# Side-chain swaps in a minibinder against a Shimia HPt domain-containing protein

The target is an HPt domain-containing protein from Shimia.

Target sequence: MTHVTRLHFNEAVHVNEDELTRLYIKMDFRQAERLIIEAIDTLSQGLADAETAYGNDEERHLMAACRKIAKSAQRLGLDTLATVARDVRIAMHQQDRHASHATLARLMRLGEPSLRELWHIKAIQV

Starting minibinder sequence: MPPSKYEQAGALAREYSDIFGPYAVRAAKIKKEKVSKEEVEAVNKLVEKLKKMPMKKFDEIFA

Computed backbone of the complex, before any changes:
């Protein structure tokens, strides 16, 4: 029944394209590209760290991973993912075990769709 | 210590970073720089080509 847990309509994610465009307004093409690549790398490492720490129930590692996720996701315009990563940190800081588990589970569900959505770049109108 | 699916996805995005070219064109338009119709068409064509291969690879990582 592994296919039942894959509901592609429940966690739709959109990229805030203004955030990515702003990088190219503020700096030259190569600098913006490097910053985007660094953000994607940080996000990917943060998600991997969170997945590992989630399985091991390691609070300090989860806090660090979620900080990396929130910062990088915000830069990439992945606003929902950034918000949920911050919610995990808030719940953990408050020592709210149930909220921590709930928000972390949501974070892990959003990881793949968020990374996937970066590939849905709209064509430029002439 | 194999890389996680997330690390694999990040490496894929790094390899195909040219897909973000449309944001540079959007920025140029906002800054009132001249962007020819030919440049827009070339960028859109490149993006469509790049999306086919990396999207298939992405789906395989998370299959």
């Amino acid at each position: 029944m592994t296919h039942v847990t894959r509901l592609h309509f429940n966690e739709a994610v959109h990229v805030n394209e203004d955030e990515l465009t702003r990088l190219y307004i503020k700096m030259d093409f190569r600098q913006a590209e490097r910053l985007i690549i660094e953000a994607i790398d940080t996000l990917s490492q943060g998600l991997a760290d969170a997945e590992t720490a989630y399985g091991n129930d390691e609070e300090r590692h989860l806090m660090a991973a979620c900080r990396k996720i929130a910062k990088s996701a915000q830069r990439l315009g992945l606003d929902t993912l950034a918000t949920v990563a911050r919610d995990v940190r808030i719940a953990m800081h408050q020592q709210d075990r149930h909220a921590s588990h709930a928000t972390l589970a949501r974070l892990m569900r959003l990881g793949e769709p968020s990374l996937r959505e970066l590939w849905h770049i709209k064509a430029i109108q002439v | 210590m194999p890389p996680s699916k997330y690390e694999q996805a990040g490496a894929l995005a790094r390899e195909y970073s040219d897909i973000f070219g449309p944001y540079a064109v959007r920025a140029a338009k906002i800054k009132k720089e001249k962007v020819s119709k030919e440049e827009v068409e070339a960028v859109n064509k490149l993006v469509e080509k790049l999306k086919k291969m990396p999207m298939k690879k992405f789906d395989e990582i998370f299959a």

All structures and binding effects described here are predicted by computation, and none has been measured.

## Contacts from binder helices 2 and 3

The F20I mutant, in binder helix 2, ranks far worse than the starting design. The phenylalanine lies against target I36, I40 and I121, whereas the isoleucine meets W119 instead, and binder Y6 also loses its hold on target S44. The shorter, branched side chain probably cannot fill the hydrophobic space that the ring occupies. The starting sequence remains the working design, the best so far and the basis for the next swap.

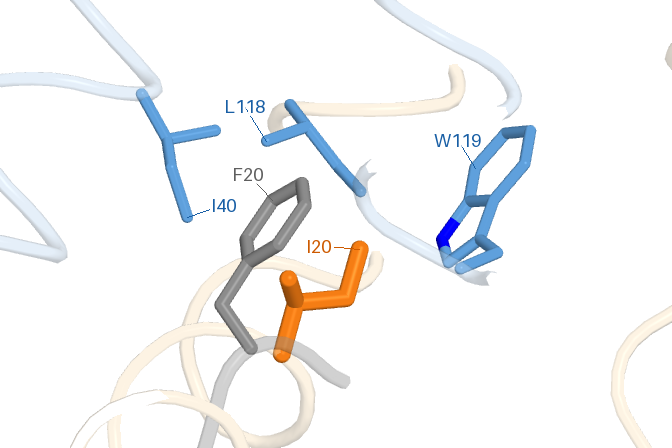
F20I near target I40, L118 and W119, with the old binder overlaid on the new pose, the old side chain in gray, the new one in orange and target residues in blue. Only one of the repeated predictions is pictured each time, with dashes for its possible hydrogen bonds; the description keeps to bonds found in a majority of the models.

With K31M, further along helix 2, predicted affinity decreases sharply. The lysine rests on target I25, while the methionine only grazes E17. The binder also settles differently, gaining contacts with target F29, E33 and L115 but losing those of binder Y6 with target S44 and binder A13 with target I40. The penalty may reflect this rearrangement as much as the local change.

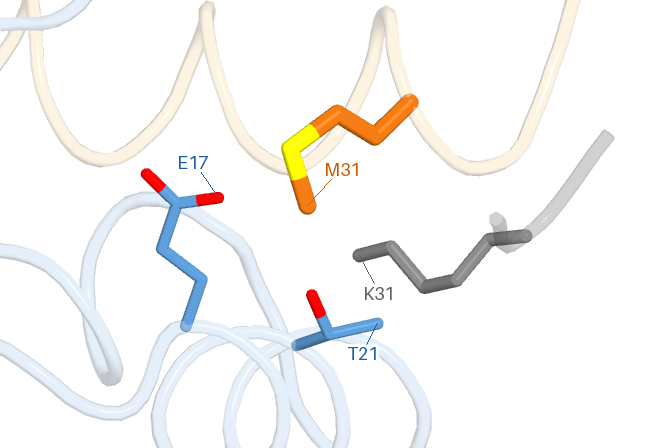
K31M near target E17 and T21, with the old binder overlaid on the new pose.

F58H, in helix 3, has a large positive predicted effect. Like the phenylalanine, the histidine lies against target E112, L115 and R116, but it also hydrogen-bonds to the side chain and backbone of E112. Elsewhere, binder F20, V43 and V47 gain contacts with target W119, I124 and I121, respectively, while binder Y6 leaves target G111 and binder R26 leaves target I124. A ring with polar nitrogens plausibly suits this partly charged surface better than a hydrocarbon ring. This mutant becomes the working design.

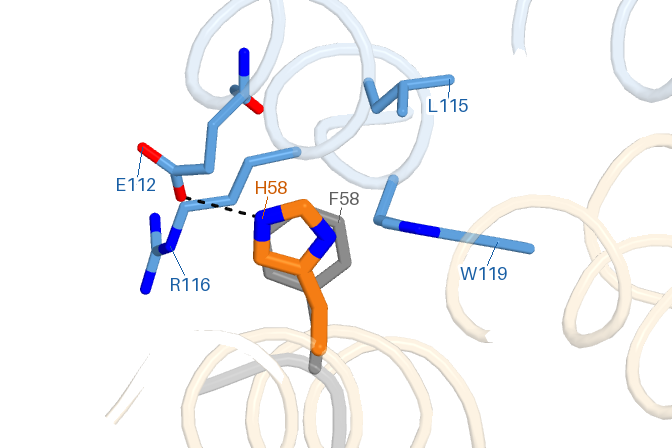
F58H beside target E112, L115, R116 and W119.

## Aromatic and polar contacts from helices 1 and 2

The Y6F swap in helix 1 is predicted to be harmless, though it brings no gain and is not kept. Removing the hydroxyl costs the hydrogen bond to the backbone of target S44, along with contacts to S44 and M108. The ring stays against target L47, A48, E51 and E112 and adds G111, which suggests that the hydrogen bond is dispensable while the ring is in place.

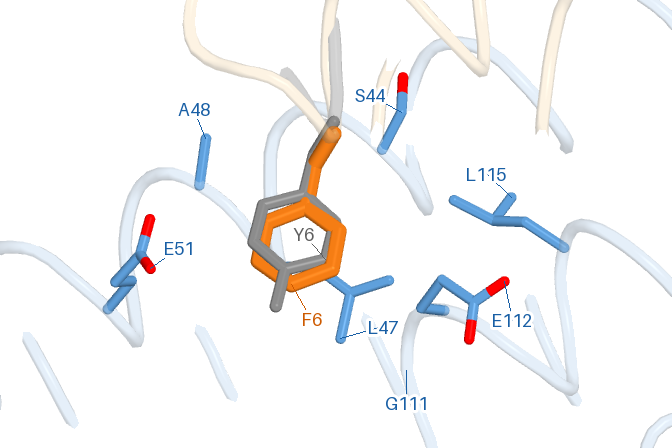
Y6F among target S44, L47, A48, E51, G111 and E112.

Predicted affinity is essentially unchanged by R26Q in helix 2. The arginine forms a salt bridge with target E17 and a hydrogen bond to the backbone of K122, and the glutamine exchanges these for a contact with T21. The charge pair therefore seems to offer little over a neutral, flexible polar side chain. The working design retains R26.

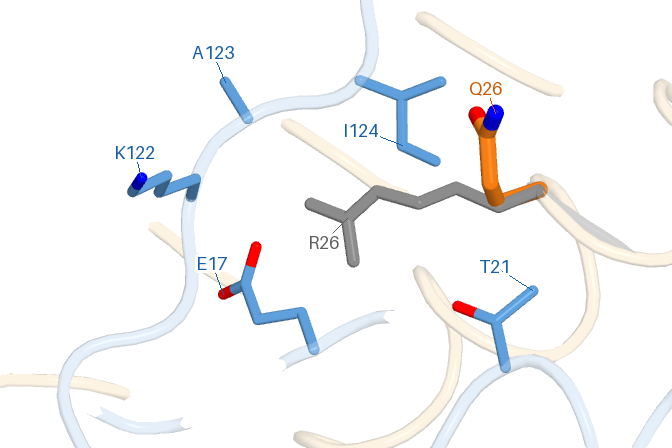
R26Q with target E17, T21 and K122 nearby.

Back in helix 1, Y6L ranks far below the working design. The tyrosine spans target S44, L47, A48, E51, M108 and E112, but the leucine reaches only L47 and G111. The binder moves on the target, forming some new contacts while binder I19 parts from target I121 and binder F20 from target W119. Since phenylalanine is tolerated here, the likely requirement is a broad aromatic face, which leucine lacks despite being hydrophobic.

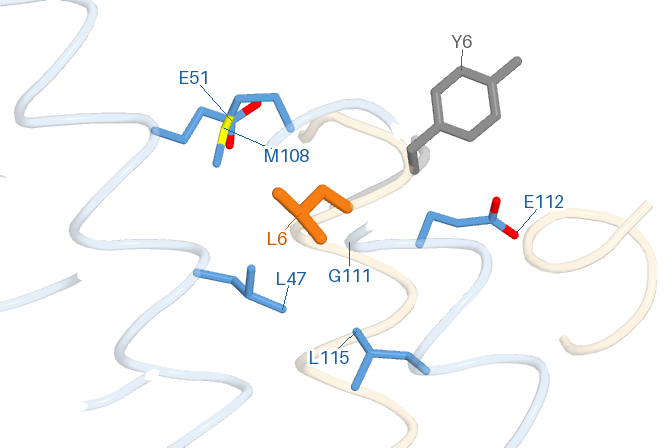
Y6L near target L47, E51, M108 and G111, with the old binder superimposed on the new pose.

S17L, at the beginning of helix 2, is predicted to be very harmful. The serine hydrogen-bonds to target E33 and sits against E33 and I37. The leucine gives these up for a contact with I36, and binder E7 loses a hydrogen bond to target Q45. A small polar residue appears to fit better beside the glutamate, although this mutant cannot separate the missing hydroxyl from the added bulk.

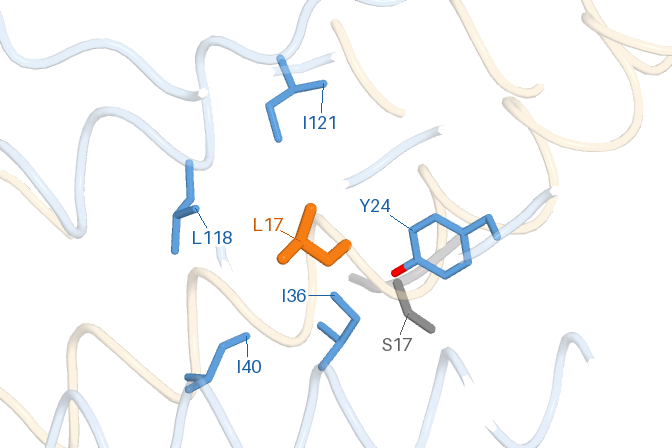
S17L near target Y24, I36 and I40, with the old binder superimposed on the new pose.

## The surfaces around target E112, E33 and W119

The predicted effect of H58K, in helix 3, is strongly negative. Although a lysine could in principle pair with target E112, this one lies against W119 and abandons the histidine's hydrogen bonds and its contacts with E112, L115 and R116. Binder F20, P54 and M55 all lose contact with target W119, and a new salt bridge from binder K5 to target E112 does not compensate. Polarity alone seems insufficient at position 58 if the side chain does not engage the glutamate.

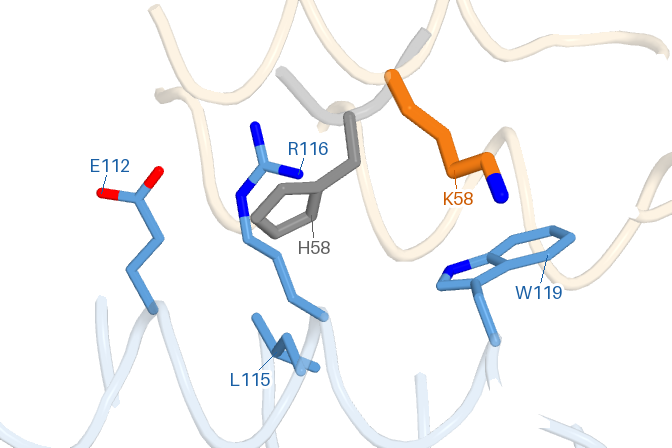
H58K beside target E112, L115, R116 and W119.

The D18E mutant, in helix 2, ranks level with the working design and is not carried forward. The aspartate places its negative charge close to that of target E33, while the longer glutamate makes only marginal contact there. Binder V47 also loses touch with target I121. Both side chains are acidic, so the effect of removing the charge remains untested.

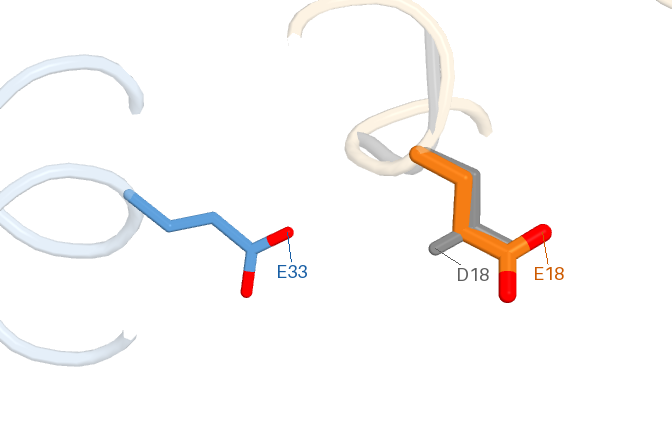
D18E opposite target E33.

L12W in helix 1 produces a large decrease in predicted affinity. Leucine and tryptophan both lie against target W119, and the only other change is an added contact from binder A13 to that same residue. The contacts do not explain the loss, though the bulky indole may be hard to accommodate. L12 stays.

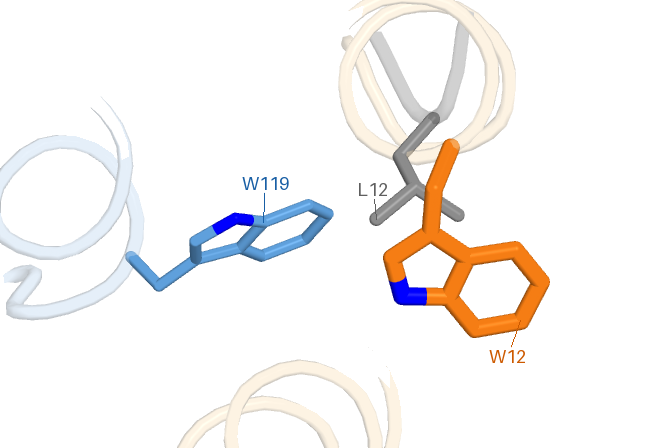
L12W next to target W119.

At the neighboring position, A13F increases predicted affinity. The alanine reaches only target I40, whereas the phenylalanine extends across I40, L118 and W119. Other contacts adjust: binder Y6 gains target G111 and binder Y23 gains target T21, while binder S17, F20 and V47 lose target I37, W119 and I121, respectively. The ring probably covers hydrophobic surface that a methyl group leaves open. The working design now carries both A13F and F58H.

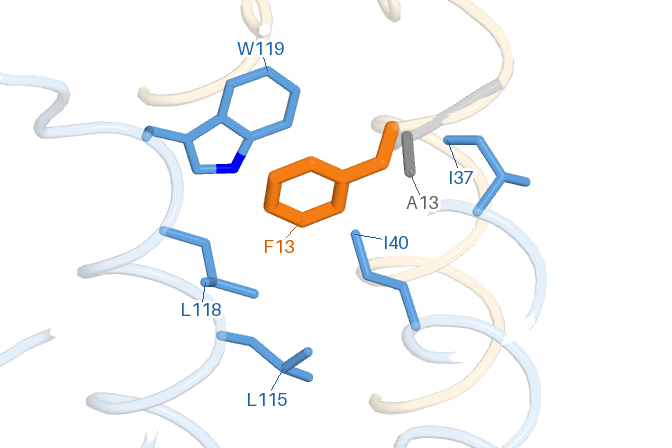
A13F among target I37, I40, L115, L118 and W119.

## Positions facing polar target residues

R26Y, in helix 2, ranks much worse than this working design. The tyrosine leans on target T21 and I124, replacing the arginine's salt bridge with E17 and its hydrogen bond to the K122 backbone. Glutamine loses those same interactions without penalty in the earlier working design, so their absence is unlikely to be the whole cause. More plausibly, a rigid aromatic ring is poorly suited to a site that accepts flexible polar chains.

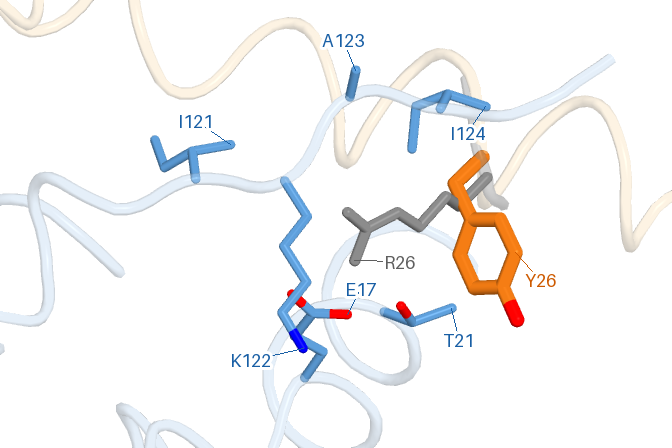
R26Y with target E17, T21, K122 and I124 nearby.

Reversing a charge in helix 1 with E7K has a neutral predicted effect. The glutamate touches target A48, while the lysine runs alongside S44 and Q45 and hydrogen-bonds to Q45. Neither forms a salt bridge with the target, which may be why the sign of the charge matters little. The working design keeps E7.

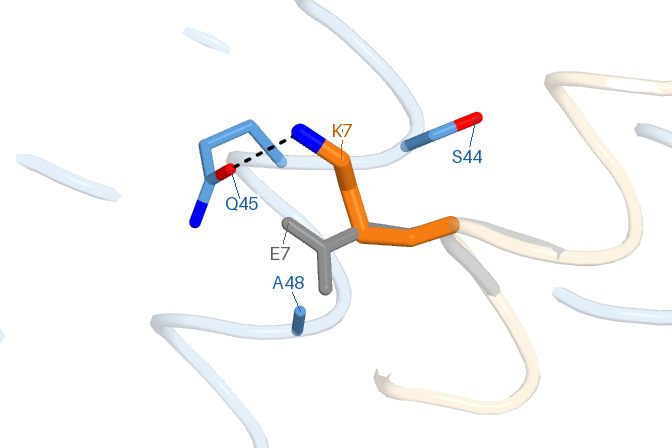
E7K alongside target S44, Q45 and A48.

The H58N swap in helix 3 leaves predicted affinity about where it was. The asparagine preserves a hydrogen bond to target E112 but lacks the histidine's close fit against E112, L115 and R116, and binder E7 loses contact with target A48. That a smaller amide can stand in for the ring points to the hydrogen bond as the important feature. H58 is retained.

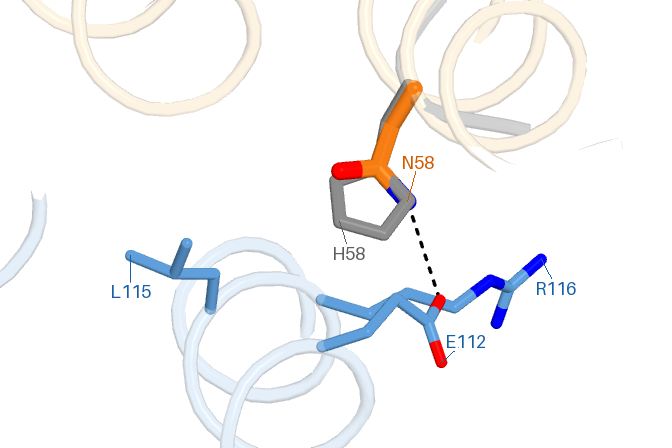
H58N beside target E112, L115 and R116.

R14T, in helix 1, ranks neither better nor worse. The arginine lies over target I37 and forms a salt bridge with D41, whereas the short threonine scarcely reaches either. As at binder position 26, the modelled salt bridge appears to contribute little, perhaps because water competes well for the charged groups. The swap is not adopted.

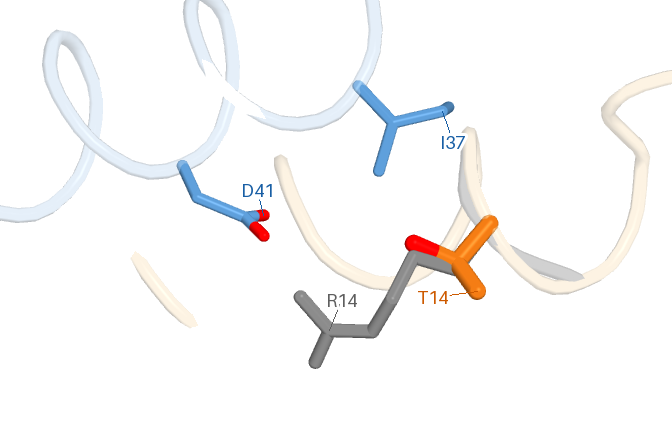
R14T opposite target I37 and D41.

H58F restores the starting residue in helix 3, and predicted affinity decreases steeply. The phenylalanine keeps contact with target E112, L115 and R116 and even adds W119, but it cannot hydrogen-bond to E112. Binder I19 also loses target I121. The variants at this position agree: histidine and asparagine make the hydrogen bond and rank alike, while phenylalanine and lysine lack it and rank far lower. Extra nonpolar contact is apparently no substitute, and H58 stays.

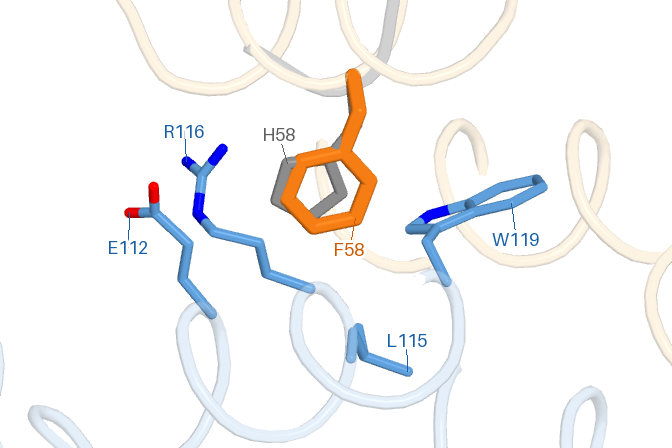
H58F beside target E112, L115, R116 and W119.

## The patch formed by target I40, L118 and W119

F13G, in helix 1, is predicted to be harmful. The phenylalanine covers target I40, L118 and W119, but the glycine makes only glancing contact with I37, I40 and W119. Binder Y16 also comes away from target W119, and binder Y6 from target M108 and G111. Uncovering the hydrophobic patch is the likely cost, and glycine's low helix propensity may add to it.

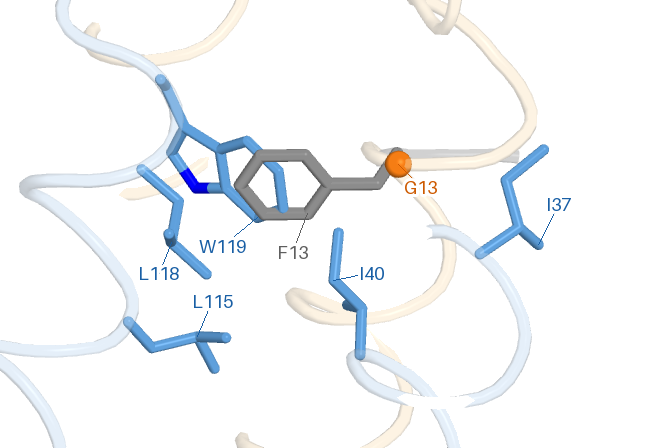
F13G among target I37, I40, L115, L118 and W119.

The F13L mutant ranks worse than the working design. The leucine meets the same target residues as the phenylalanine, I40, L118 and W119, so the identity of its partners does not account for the difference. The larger, flat ring may fit them more closely. Changes elsewhere could also contribute, as binder Y23 loses its hydrogen bond to target E17 and its contact with target T21. F13 is retained.

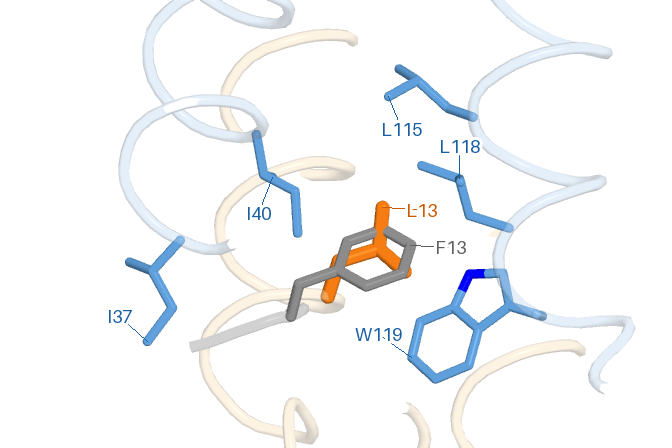
F13L among target I37, I40, L115, L118 and W119.

## The interface as a whole

The best design in the series carries A13F and F58H. It ranks far better than the starting design, and its interface is predicted with confidence.

Final minibinder sequence: MPPSKYEQAGALFREYSDIFGPYAVRAAKIKKEKVSKEEVEAVNKLVEKLKKMPMKKHDEIFA

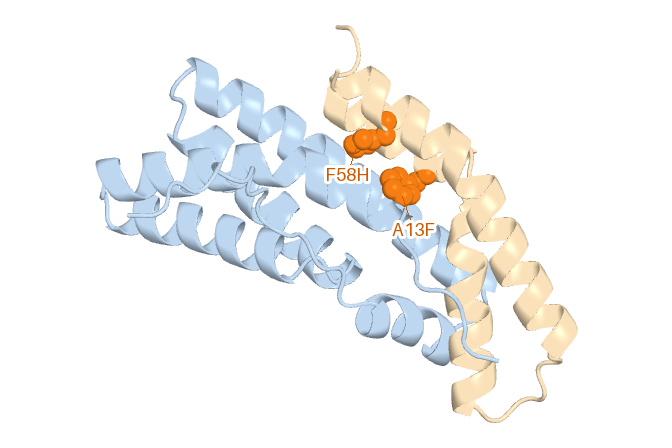
The whole final complex, with the target in pale blue, the binder in pale orange and the side chains changed by A13F and F58H as orange spheres.

Against this target, the predictions favor aromatic side chains at binder positions 6, 13 and 20. Position 6 takes tyrosine or phenylalanine against target L47, A48 and E51. Phenylalanine is the best residue tried at position 13, over target I40, L118 and W119, and at position 20, against target I36 and I40. Aliphatic replacements rank lower at each of these sites, as do alanine and glycine at position 13.

Beside target E112, the predictions favor a compact hydrogen-bond donor at binder position 58, either histidine or asparagine, and disfavor phenylalanine and lysine. Beside target E33, they prefer the small, polar serine to leucine at binder position 17. Charge appears less important elsewhere: the salt bridges of binder R14 and R26 can each be given up for a neutral polar residue, and position 7 accepts either sign. The other changes to avoid, judging by predicted affinity, are tryptophan at binder position 12, tyrosine at 26 and methionine in place of K31.